Interviewer: The surface our minibinder covers is a mostly helical patch on a bacterial GIY-YIG nuclease family protein, where leucines lie among charged side chains.

The target sequence is: MDKRAEMKLAYKNRPKHMGIFQIRNRVNGKVLLGSSLNLDGMLNRFQMMTQYDWGWKGNSRLDAEMKAYGPENFEIEILDRLKPNEDPLYDYREDLKALEELWLEKLQPYDERGYHKRKP

The starting binder, 67 residues long, is: MISYEEAARKILRALRKELAGREGVSVFELMELAEEEFKKRGYPYDQRAVLKIAAEIMREIERRARQ

A model of the two together, with the target as the first chain:
Amino acid sequence: MDKRAEMKLAYKNRPKHMGIFQIRNRVNGKVLLGSSLNLDGMLNRFQMMTQYDWGWKGNSRLDAEMKAYGPENFEIEILDRLKPNEDPLYDYREDLKALEELWLEKLQPYDERGYHKRKP
Amino acid sequence: MISYEEAARKILRALRKELAGREGVSVFELMELAEEEFKKRGYPYDQRAVLKIAAEIMREIERRARQ
């Protein structure tokens, strides 16, 4: 792939809808907070995981409860977003990390509130 | 030329006044408001500066909601 095609692909695939999402157990109110550079893809992943009853890879507490309560008892919601930058090579990782930390402070999704582990 | 610290103070003051009594805002919305203030005043900015100001305002709004 030549350099012009690589830059064109990078511009086409630059993050446009990135931010913070929440997966919530409707029965007990517990939440998992997460971030994504591609919220549309994350919503599609959630739909696929619930449609096929695959659980949730990456968090054993949520995975166990999705299997125990059934996927129909879980919902996903977008909580916040970052604006796209005009630079197609902009690195959003630190921005997303900062945004996620704000939402963790707000929601405190530990113990009876959610699926995150407290950090010592 | 205005320093970032002085620019940030002026924008924070304006946003605190504009958002007095306001609840339930997103950081996305706060970033838009902060960017508008930078543009209106002709101050240079980047996305990290805008996010930093939005984060500060978000924390203040959340602190108010708990009291």
């Amino acid at each position: 792939m030549d350099k012009r095609a690589e830059m064109k692909l990078a511009y086409k695939n630059r993050p446009k809808h990135m931010g913070i999402f929440q997966i919530r157990n409707r029965v007990n109110g517990k939440v998992l907070l997460g971030s994504s550079l591609n919220l549309d893809g994350m919503l599609n992943r959630f739909q696929m995981m619930t449609q096929y009853d695959w659980g949730w890879k990456g968090n054993s507490r949520l995975d166990a409860e999705m299997k125990a309560y059934g996927p129909e008892n879980f919902e996903i919601e977008i909580l916040d977003r970052l604006k796209p930058n005009e630079d197609p090579l902009y690195d959003y990782r630190e921005d997303l990390k900062a945004l996620e930390e704000l939402w963790l402070e707000k929601l405190q999704p530990y113990d009876e509130r959610g699926y995150h582990k407290r950090k010592p | 030329m205005i320093s970032y610290e002085e620019a940030a103070r002026k924008i924070l003051r304006a946003l605190r006044k504009e958002l007095a009594g306001r609840e339930g805002v997103s950081v996305f919305e706060l970033m838009e408001l902060a960017e508008e203030e930078f543009k209106k005043r002709g101050y240079p900015y980047d996305q990290r500066a805008v996010l930093k100001i939005a984060a500060e305002i978000m924390r203040e709004i959340e602190r108010r909601a708990r009291q």

How do they meet?

Designer: The binder's second helix lies against target Asp80 through Lys83, while its third follows the target helix from Glu94 to Lys106. All the structures and binding outcomes we discuss come from computation, and none from measurement.

Interviewer: We compare each design with the running best, initially the starting binder. What does the mutation Met58Gln do?

Designer: Met58, on the binder's third helix, only grazes target Asp80. With glutamine, predicted binding is reduced. No reliable pose emerges, and that faint original contact doesn't explain the loss.

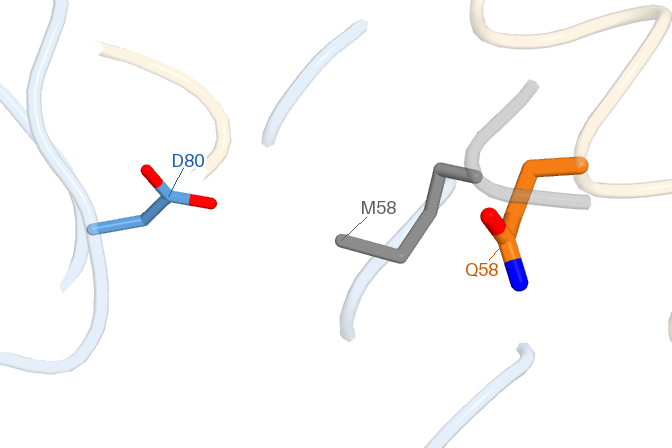
Met58Gln overlaid on the earlier pose near Asp80, with the old side chain gray, the new one orange and target residues blue. Dashes in these pictures mark polar contacts in a single prediction; only those that persist from model to model count as bonds in the text.

Interviewer: And Val27Asp, on the second helix?

Designer: Val27 rests against target Leu99 and makes a backbone hydrogen bond to Asp80. Predicted binding is weaker. The binder shifts, and the aspartate touches target Leu102 but sits near Asp80, suggesting repulsion between their negative charges.

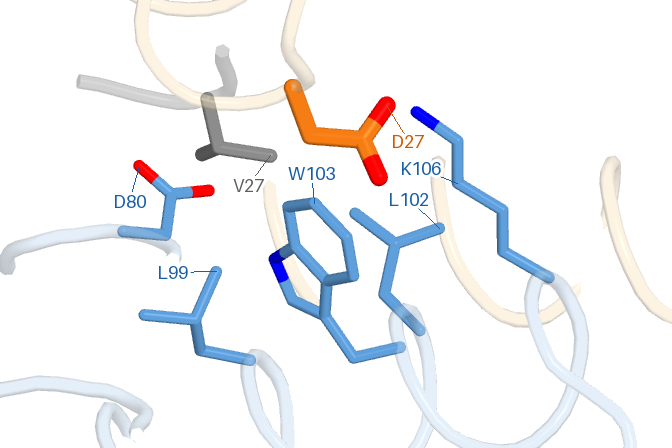
Val27Asp with target Asp80, Leu99, Leu102, Trp103 and Lys106.

Interviewer: What about Arg59Asn?

Designer: Arg59, on the third helix, lies against target Leu102 and forms a salt bridge with Glu105. The mutation is predicted to be very damaging. The pose is uncertain, but short, neutral asparagine probably lacks both the reach and the charge for that pairing.

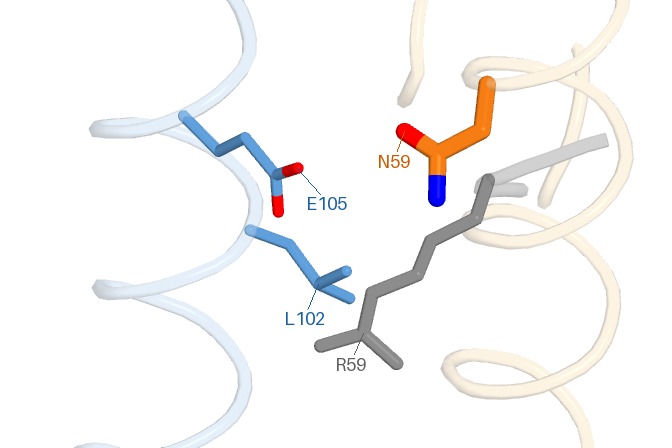
Arg59Asn beside target Leu102 and Glu105.

Interviewer: How does Leu51Tyr fare?

Designer: Leu51, also on the third helix, touches target Asp95. Predicted binding is much weaker, with no dependable placement for the binder. An aromatic ring may be too bulky here.

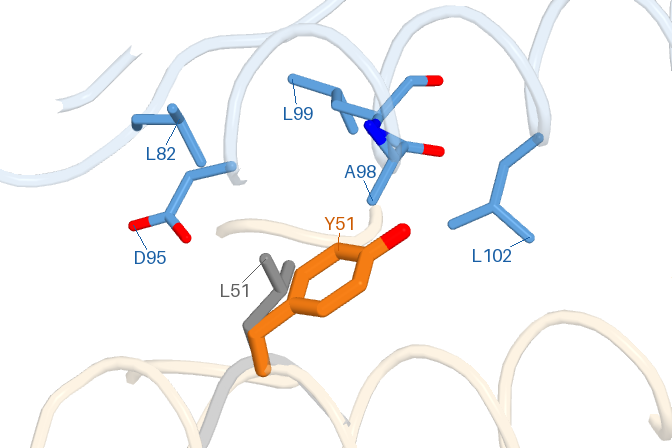
Leu51Tyr overlaid on the earlier pose, near target Leu82, Asp95, Ala98 and Leu99.

Interviewer: What happens with Arg48Gln?

Designer: Early in the third helix, Arg48 leans on target Glu94 and forms salt bridges with it and Asp95. Predicted binding is greatly reduced. The new contacts are unclear, though glutamine has no positive charge to offer this acidic pair, which likely matters.

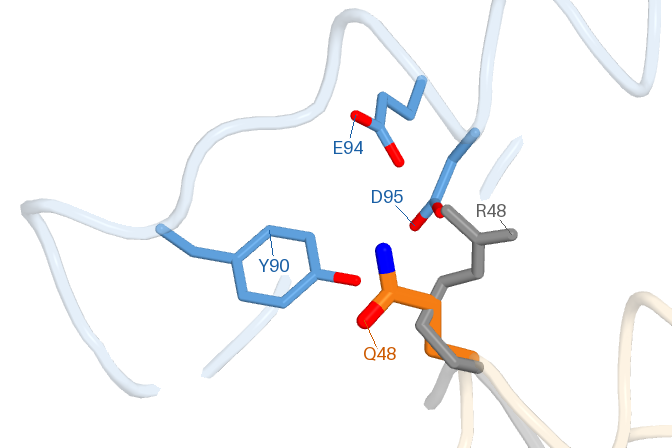
Arg48Gln overlaid on the earlier pose, with target Tyr90, Glu94 and Asp95.

Interviewer: And Arg59Trp?

Designer: This replaces the arginine that meets target Leu102 and Glu105, and predicted binding is reduced. Tryptophan lies against both, but the salt bridge goes, as do binder Gln47's contact with target Tyr90 and binder Arg66's hydrogen bond to the Glu105 backbone. Packing seems to compensate only partly.

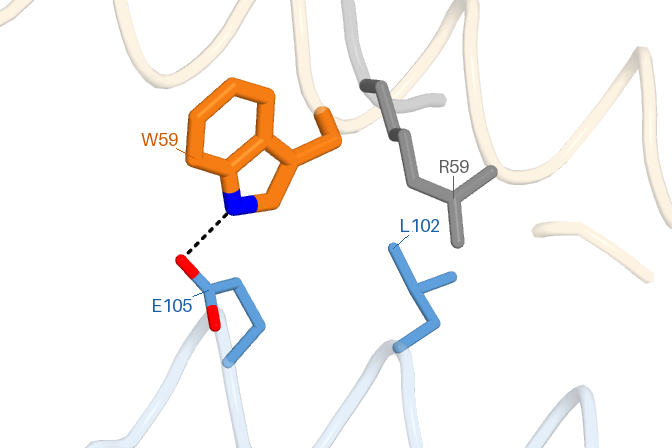
Arg59Trp beside target Leu102 and Glu105.

Interviewer: What does Arg48Asn do?

Designer: It removes the arginine paired with target Glu94 and Asp95. Predicted binding is far weaker, and the pose is unresolved. Asparagine is neutral and even shorter than glutamine, so the same explanation plausibly applies.

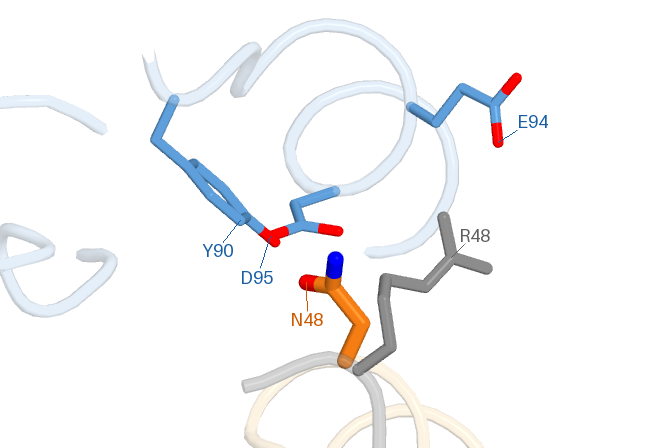
Arg48Asn overlaid on the earlier pose, with target Tyr90, Glu94 and Asp95.

Interviewer: What about Leu51Arg, where the leucine touches target Asp95?

Designer: It is predicted to be severely damaging, with no trustworthy pose. Despite the nearby acid, target leucines also surround this spot, so burying a long, charged side chain may be costly.

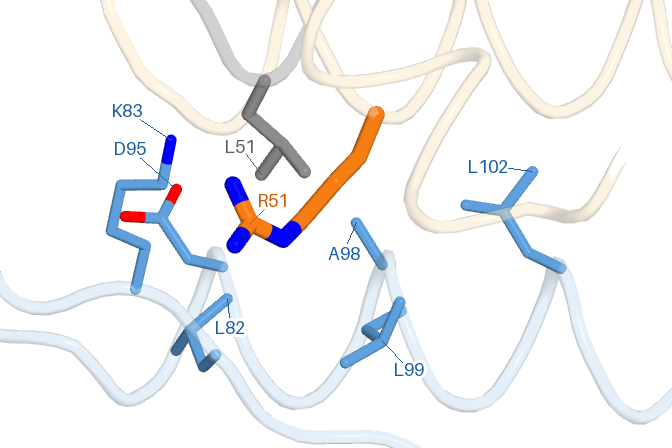
Leu51Arg among target Leu82, Lys83, Asp95, Ala98, Leu99 and Leu102.

Interviewer: How about Val27Trp?

Designer: The valine contacts target Leu99 and, through its backbone, Asp80. With tryptophan, predicted binding is weaker. It keeps those contacts and adds target Leu102 and Trp103, but the binder shifts: its Gln47 loses target Asn85 and Tyr90, and its Arg59 leaves Leu102. Although other contacts form, accommodating the ring may cost more than it returns.

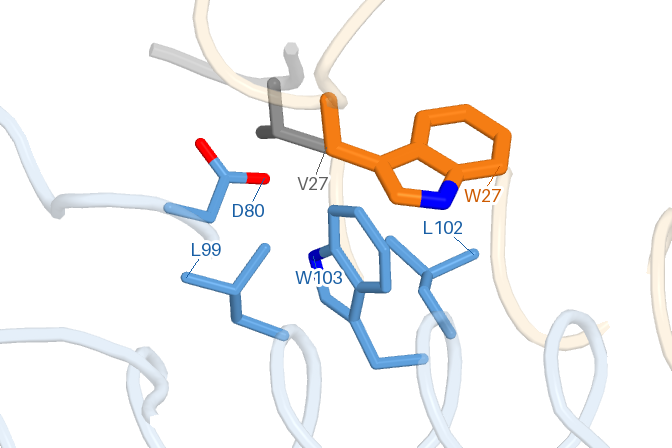
Val27Trp with target Asp80, Leu99, Leu102 and Trp103.

Interviewer: And Met58His?

Designer: The methionine just brushes target Asp80. Predicted binding is sharply reduced, and no clear pose results. Histidine is more rigid and polar, but the contacts leave the cause open.

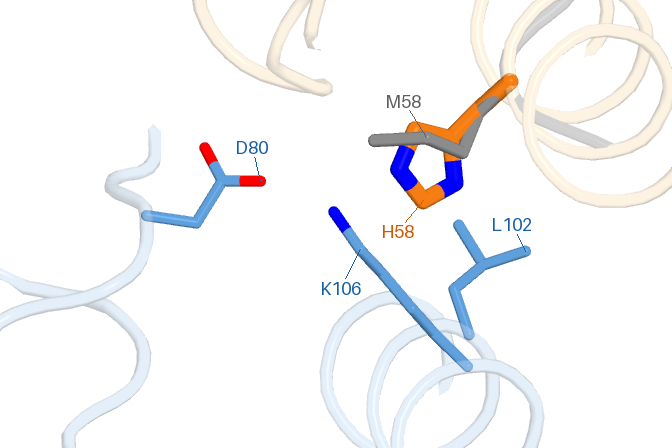
Met58His overlaid on the earlier pose, near target Asp80, Leu102 and Lys106.

Interviewer: What comes of Arg59Tyr?

Designer: Tyrosine takes over from the arginine against target Leu102 and Glu105. Predicted binding is much weaker, with the placement uncertain. Losing the charge probably contributes, though that doesn't explain why tyrosine fares worse than tryptophan.

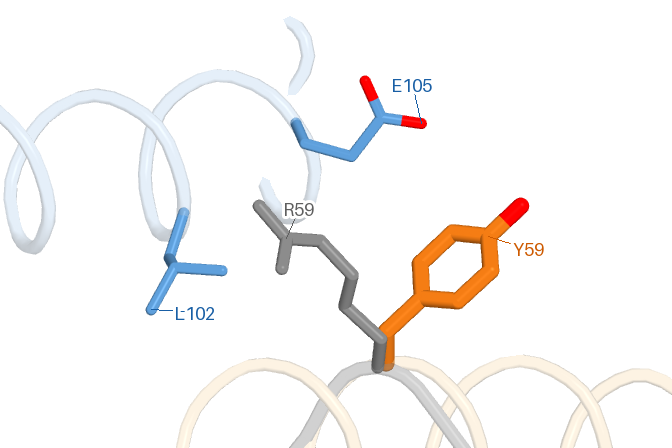
Arg59Tyr beside target Leu102 and Glu105.

Interviewer: What about Gln47Ala, on the third helix?

Designer: Gln47 hydrogen-bonds to target Asn85, Asp95 and the Lys83 backbone, and touches Tyr90. The mutation is predicted to be highly damaging. There is no reliable pose, but a methyl side chain cannot make those hydrogen bonds, so a polar anchor is presumably lost.

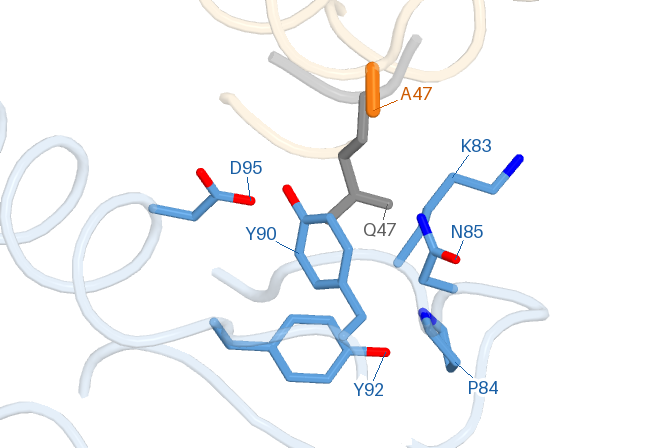
Gln47Ala overlaid on the earlier pose, near target Lys83, Asn85, Tyr90 and Asp95.

Interviewer: And Arg48Glu?

Designer: This reverses the charge facing target Glu94 and Asp95. Predicted binding is greatly reduced, and the binder finds no convincing position. Repulsion among the acids likely replaces the salt bridges.

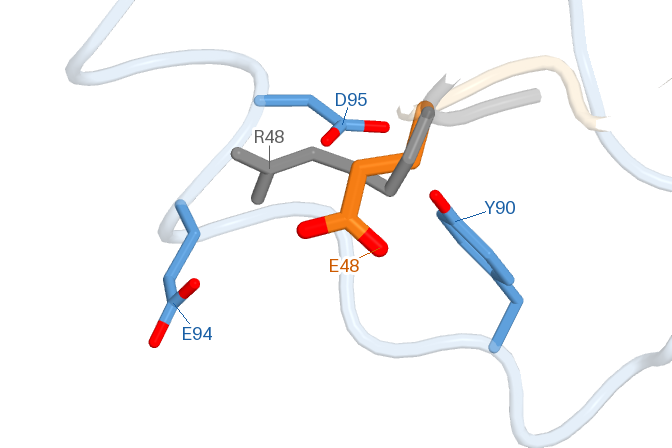
Arg48Glu overlaid on the earlier pose, with target Tyr90, Glu94 and Asp95.

Interviewer: What does Met58Arg do, where methionine skims target Asp80?

Designer: Predicted binding is far weaker. No dependable pose supports a salt bridge to that aspartate. Together with glutamine and histidine, this hints that polar side chains suit the position poorly.

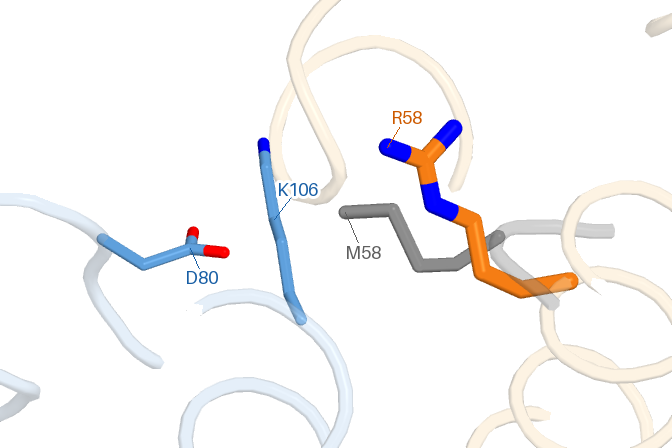
Met58Arg overlaid on the earlier pose, near target Asp80 and Lys106.

Interviewer: How does Arg59Lys fare?

Designer: The arginine rests on target Leu102 and pairs with Glu105. With lysine, predicted binding is greatly improved, and this design becomes the running best. Lysine touches both residues and makes its salt bridge with target Glu101 instead. Binder Lys52 now pairs with target Glu94, and binder Leu51 and Arg63 reach Leu82 and Glu105 respectively, while Gln47 loses target Asn85 and Tyr90. A shorter side chain that keeps the positive charge may seat the helix better.

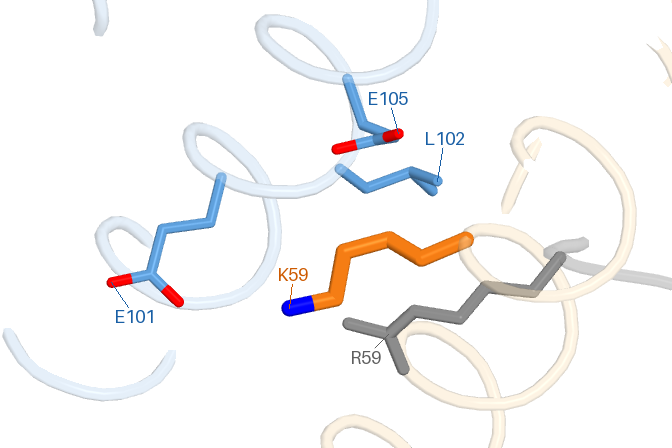
Arg59Lys with target Glu101, Leu102 and Glu105.

Interviewer: With Lys59 carried forward, what about Phe28Pro?

Designer: Phe28, near the start of the second helix, lies against target Arg81, Leu82 and Lys83, with a backbone hydrogen bond to Asp80. Proline is predicted to be advantageous, and joins Lys59 in the running best. It makes no lasting target contact itself, but the binder moves. Its Val27 trades target Asp80 and Leu99 for Leu102 and Trp103, its Val25 gains a backbone hydrogen bond to Lys106, and its Glu35 loses a salt bridge with Lys83. Proline lacks a backbone amide hydrogen and often suits a helix's first turn, so it may favor this new seating.

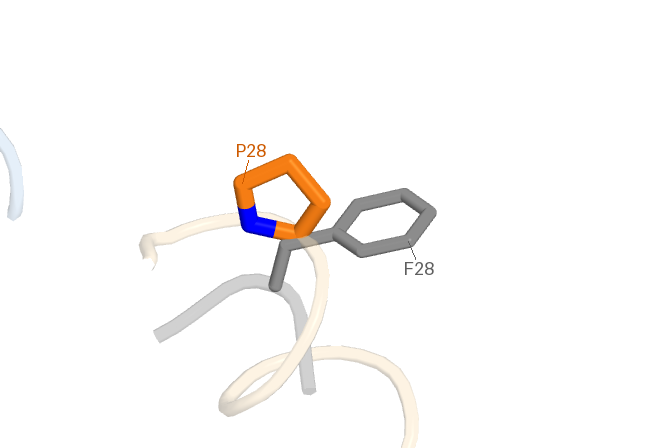
Phe28Pro, with the old binder overlaid on the new pose and no target residue near enough to draw.

Interviewer: And Met58Leu on that design?

Designer: Met58 now lies against target Leu102, Glu105 and Lys106. Predicted binding is much weaker. Leucine keeps Glu105 and Lys106 but misses Leu102, as does binder Met31. Binder Glu62 also loses its packing against Lys106 and approaches the like-charged Glu105. Being nonpolar seems insufficient, and methionine's flexible, unbranched reach may be what fits.

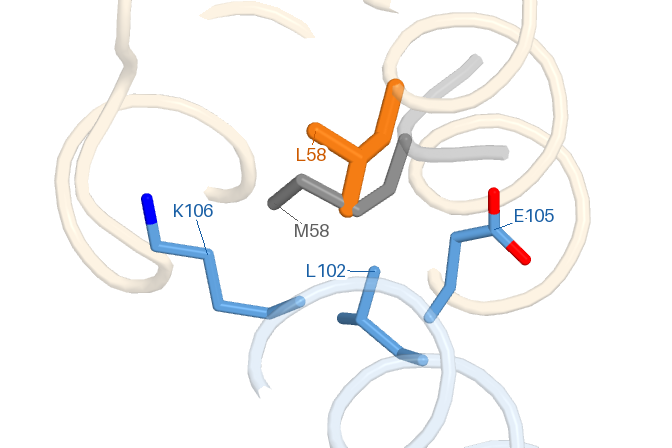
Met58Leu with target Leu102, Glu105 and Lys106.

Interviewer: What does Arg48Asn do in this background?

Designer: Here Arg48 hydrogen-bonds to target Tyr90 and the Asp91 backbone, touches Glu94 and forms a salt bridge with Asp95. Again, predicted binding is greatly reduced, without a clear pose. Arginine's length and charge appear important in either seating.

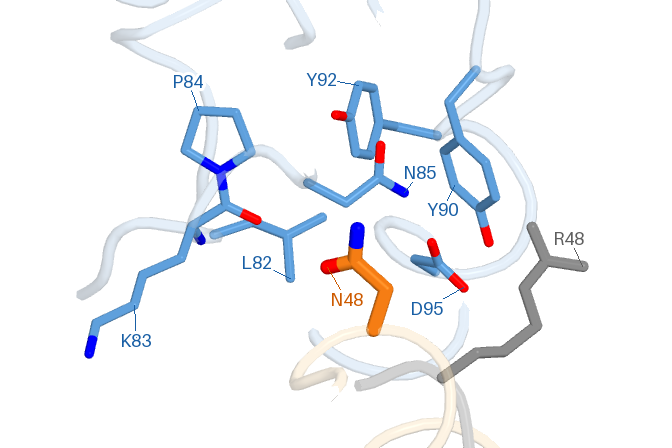
Arg48Asn near target Lys83, Asn85, Tyr90, Tyr92 and Asp95.

Interviewer: And Val27Gln?

Designer: Val27 now nestles against target Leu102, Trp103 and Lys106. The mutation is predicted to be very damaging. Glutamine keeps Leu102 and Trp103 and hydrogen-bonds to Asp80, but loses Lys106, while binder Met31 leaves Leu102. The hydrogen bond apparently cannot repay the disturbed packing.

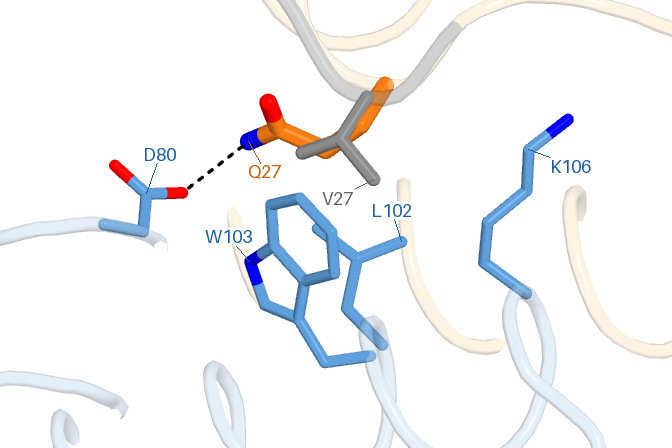
Val27Gln with target Asp80, Leu102, Trp103 and Lys106.

Interviewer: Which design is best overall?

Designer: The one carrying Phe28Pro and Arg59Lys. Its predicted binding is much stronger than the starting binder's, and its interface is modelled with confidence.

Its sequence is: MISYEEAARKILRALRKELAGREGVSVPELMELAEEEFKKRGYPYDQRAVLKIAAEIMKEIERRARQ

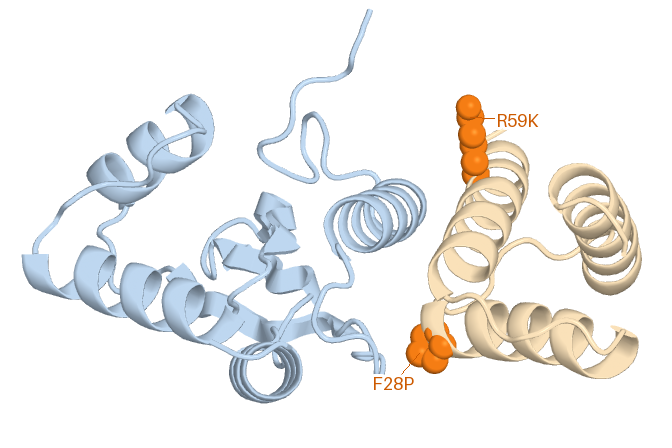
The whole final complex, with the target pale blue, the binder pale orange, and Pro28 and Lys59 side chains as orange spheres.

Interviewer: So what does this target want from a binder?

Designer: The predictions favor polar anchors on either side of a nonpolar center. At one end, binder Gln47 supplies hydrogen bonds and Arg48 a long, positive side chain, both around target Asp95. In the center, binder Leu51 meets target Ala98 and Leu99, while compact Val27, flexible Met31 and Met58, and small Ala54 and Ala55 gather around target Leu102. Beyond them, binder Lys59 lies against target Glu105, and binder Glu62 pairs with Lys106. Proline is favored at binder position 28, apparently for its effect on the pose.

On the binder, the predictions argue against trimming Gln47 to alanine, removing the positive charge at 48 or 59, enlarging Leu51, putting polar or bulky residues at 27, or replacing Met58, even with leucine.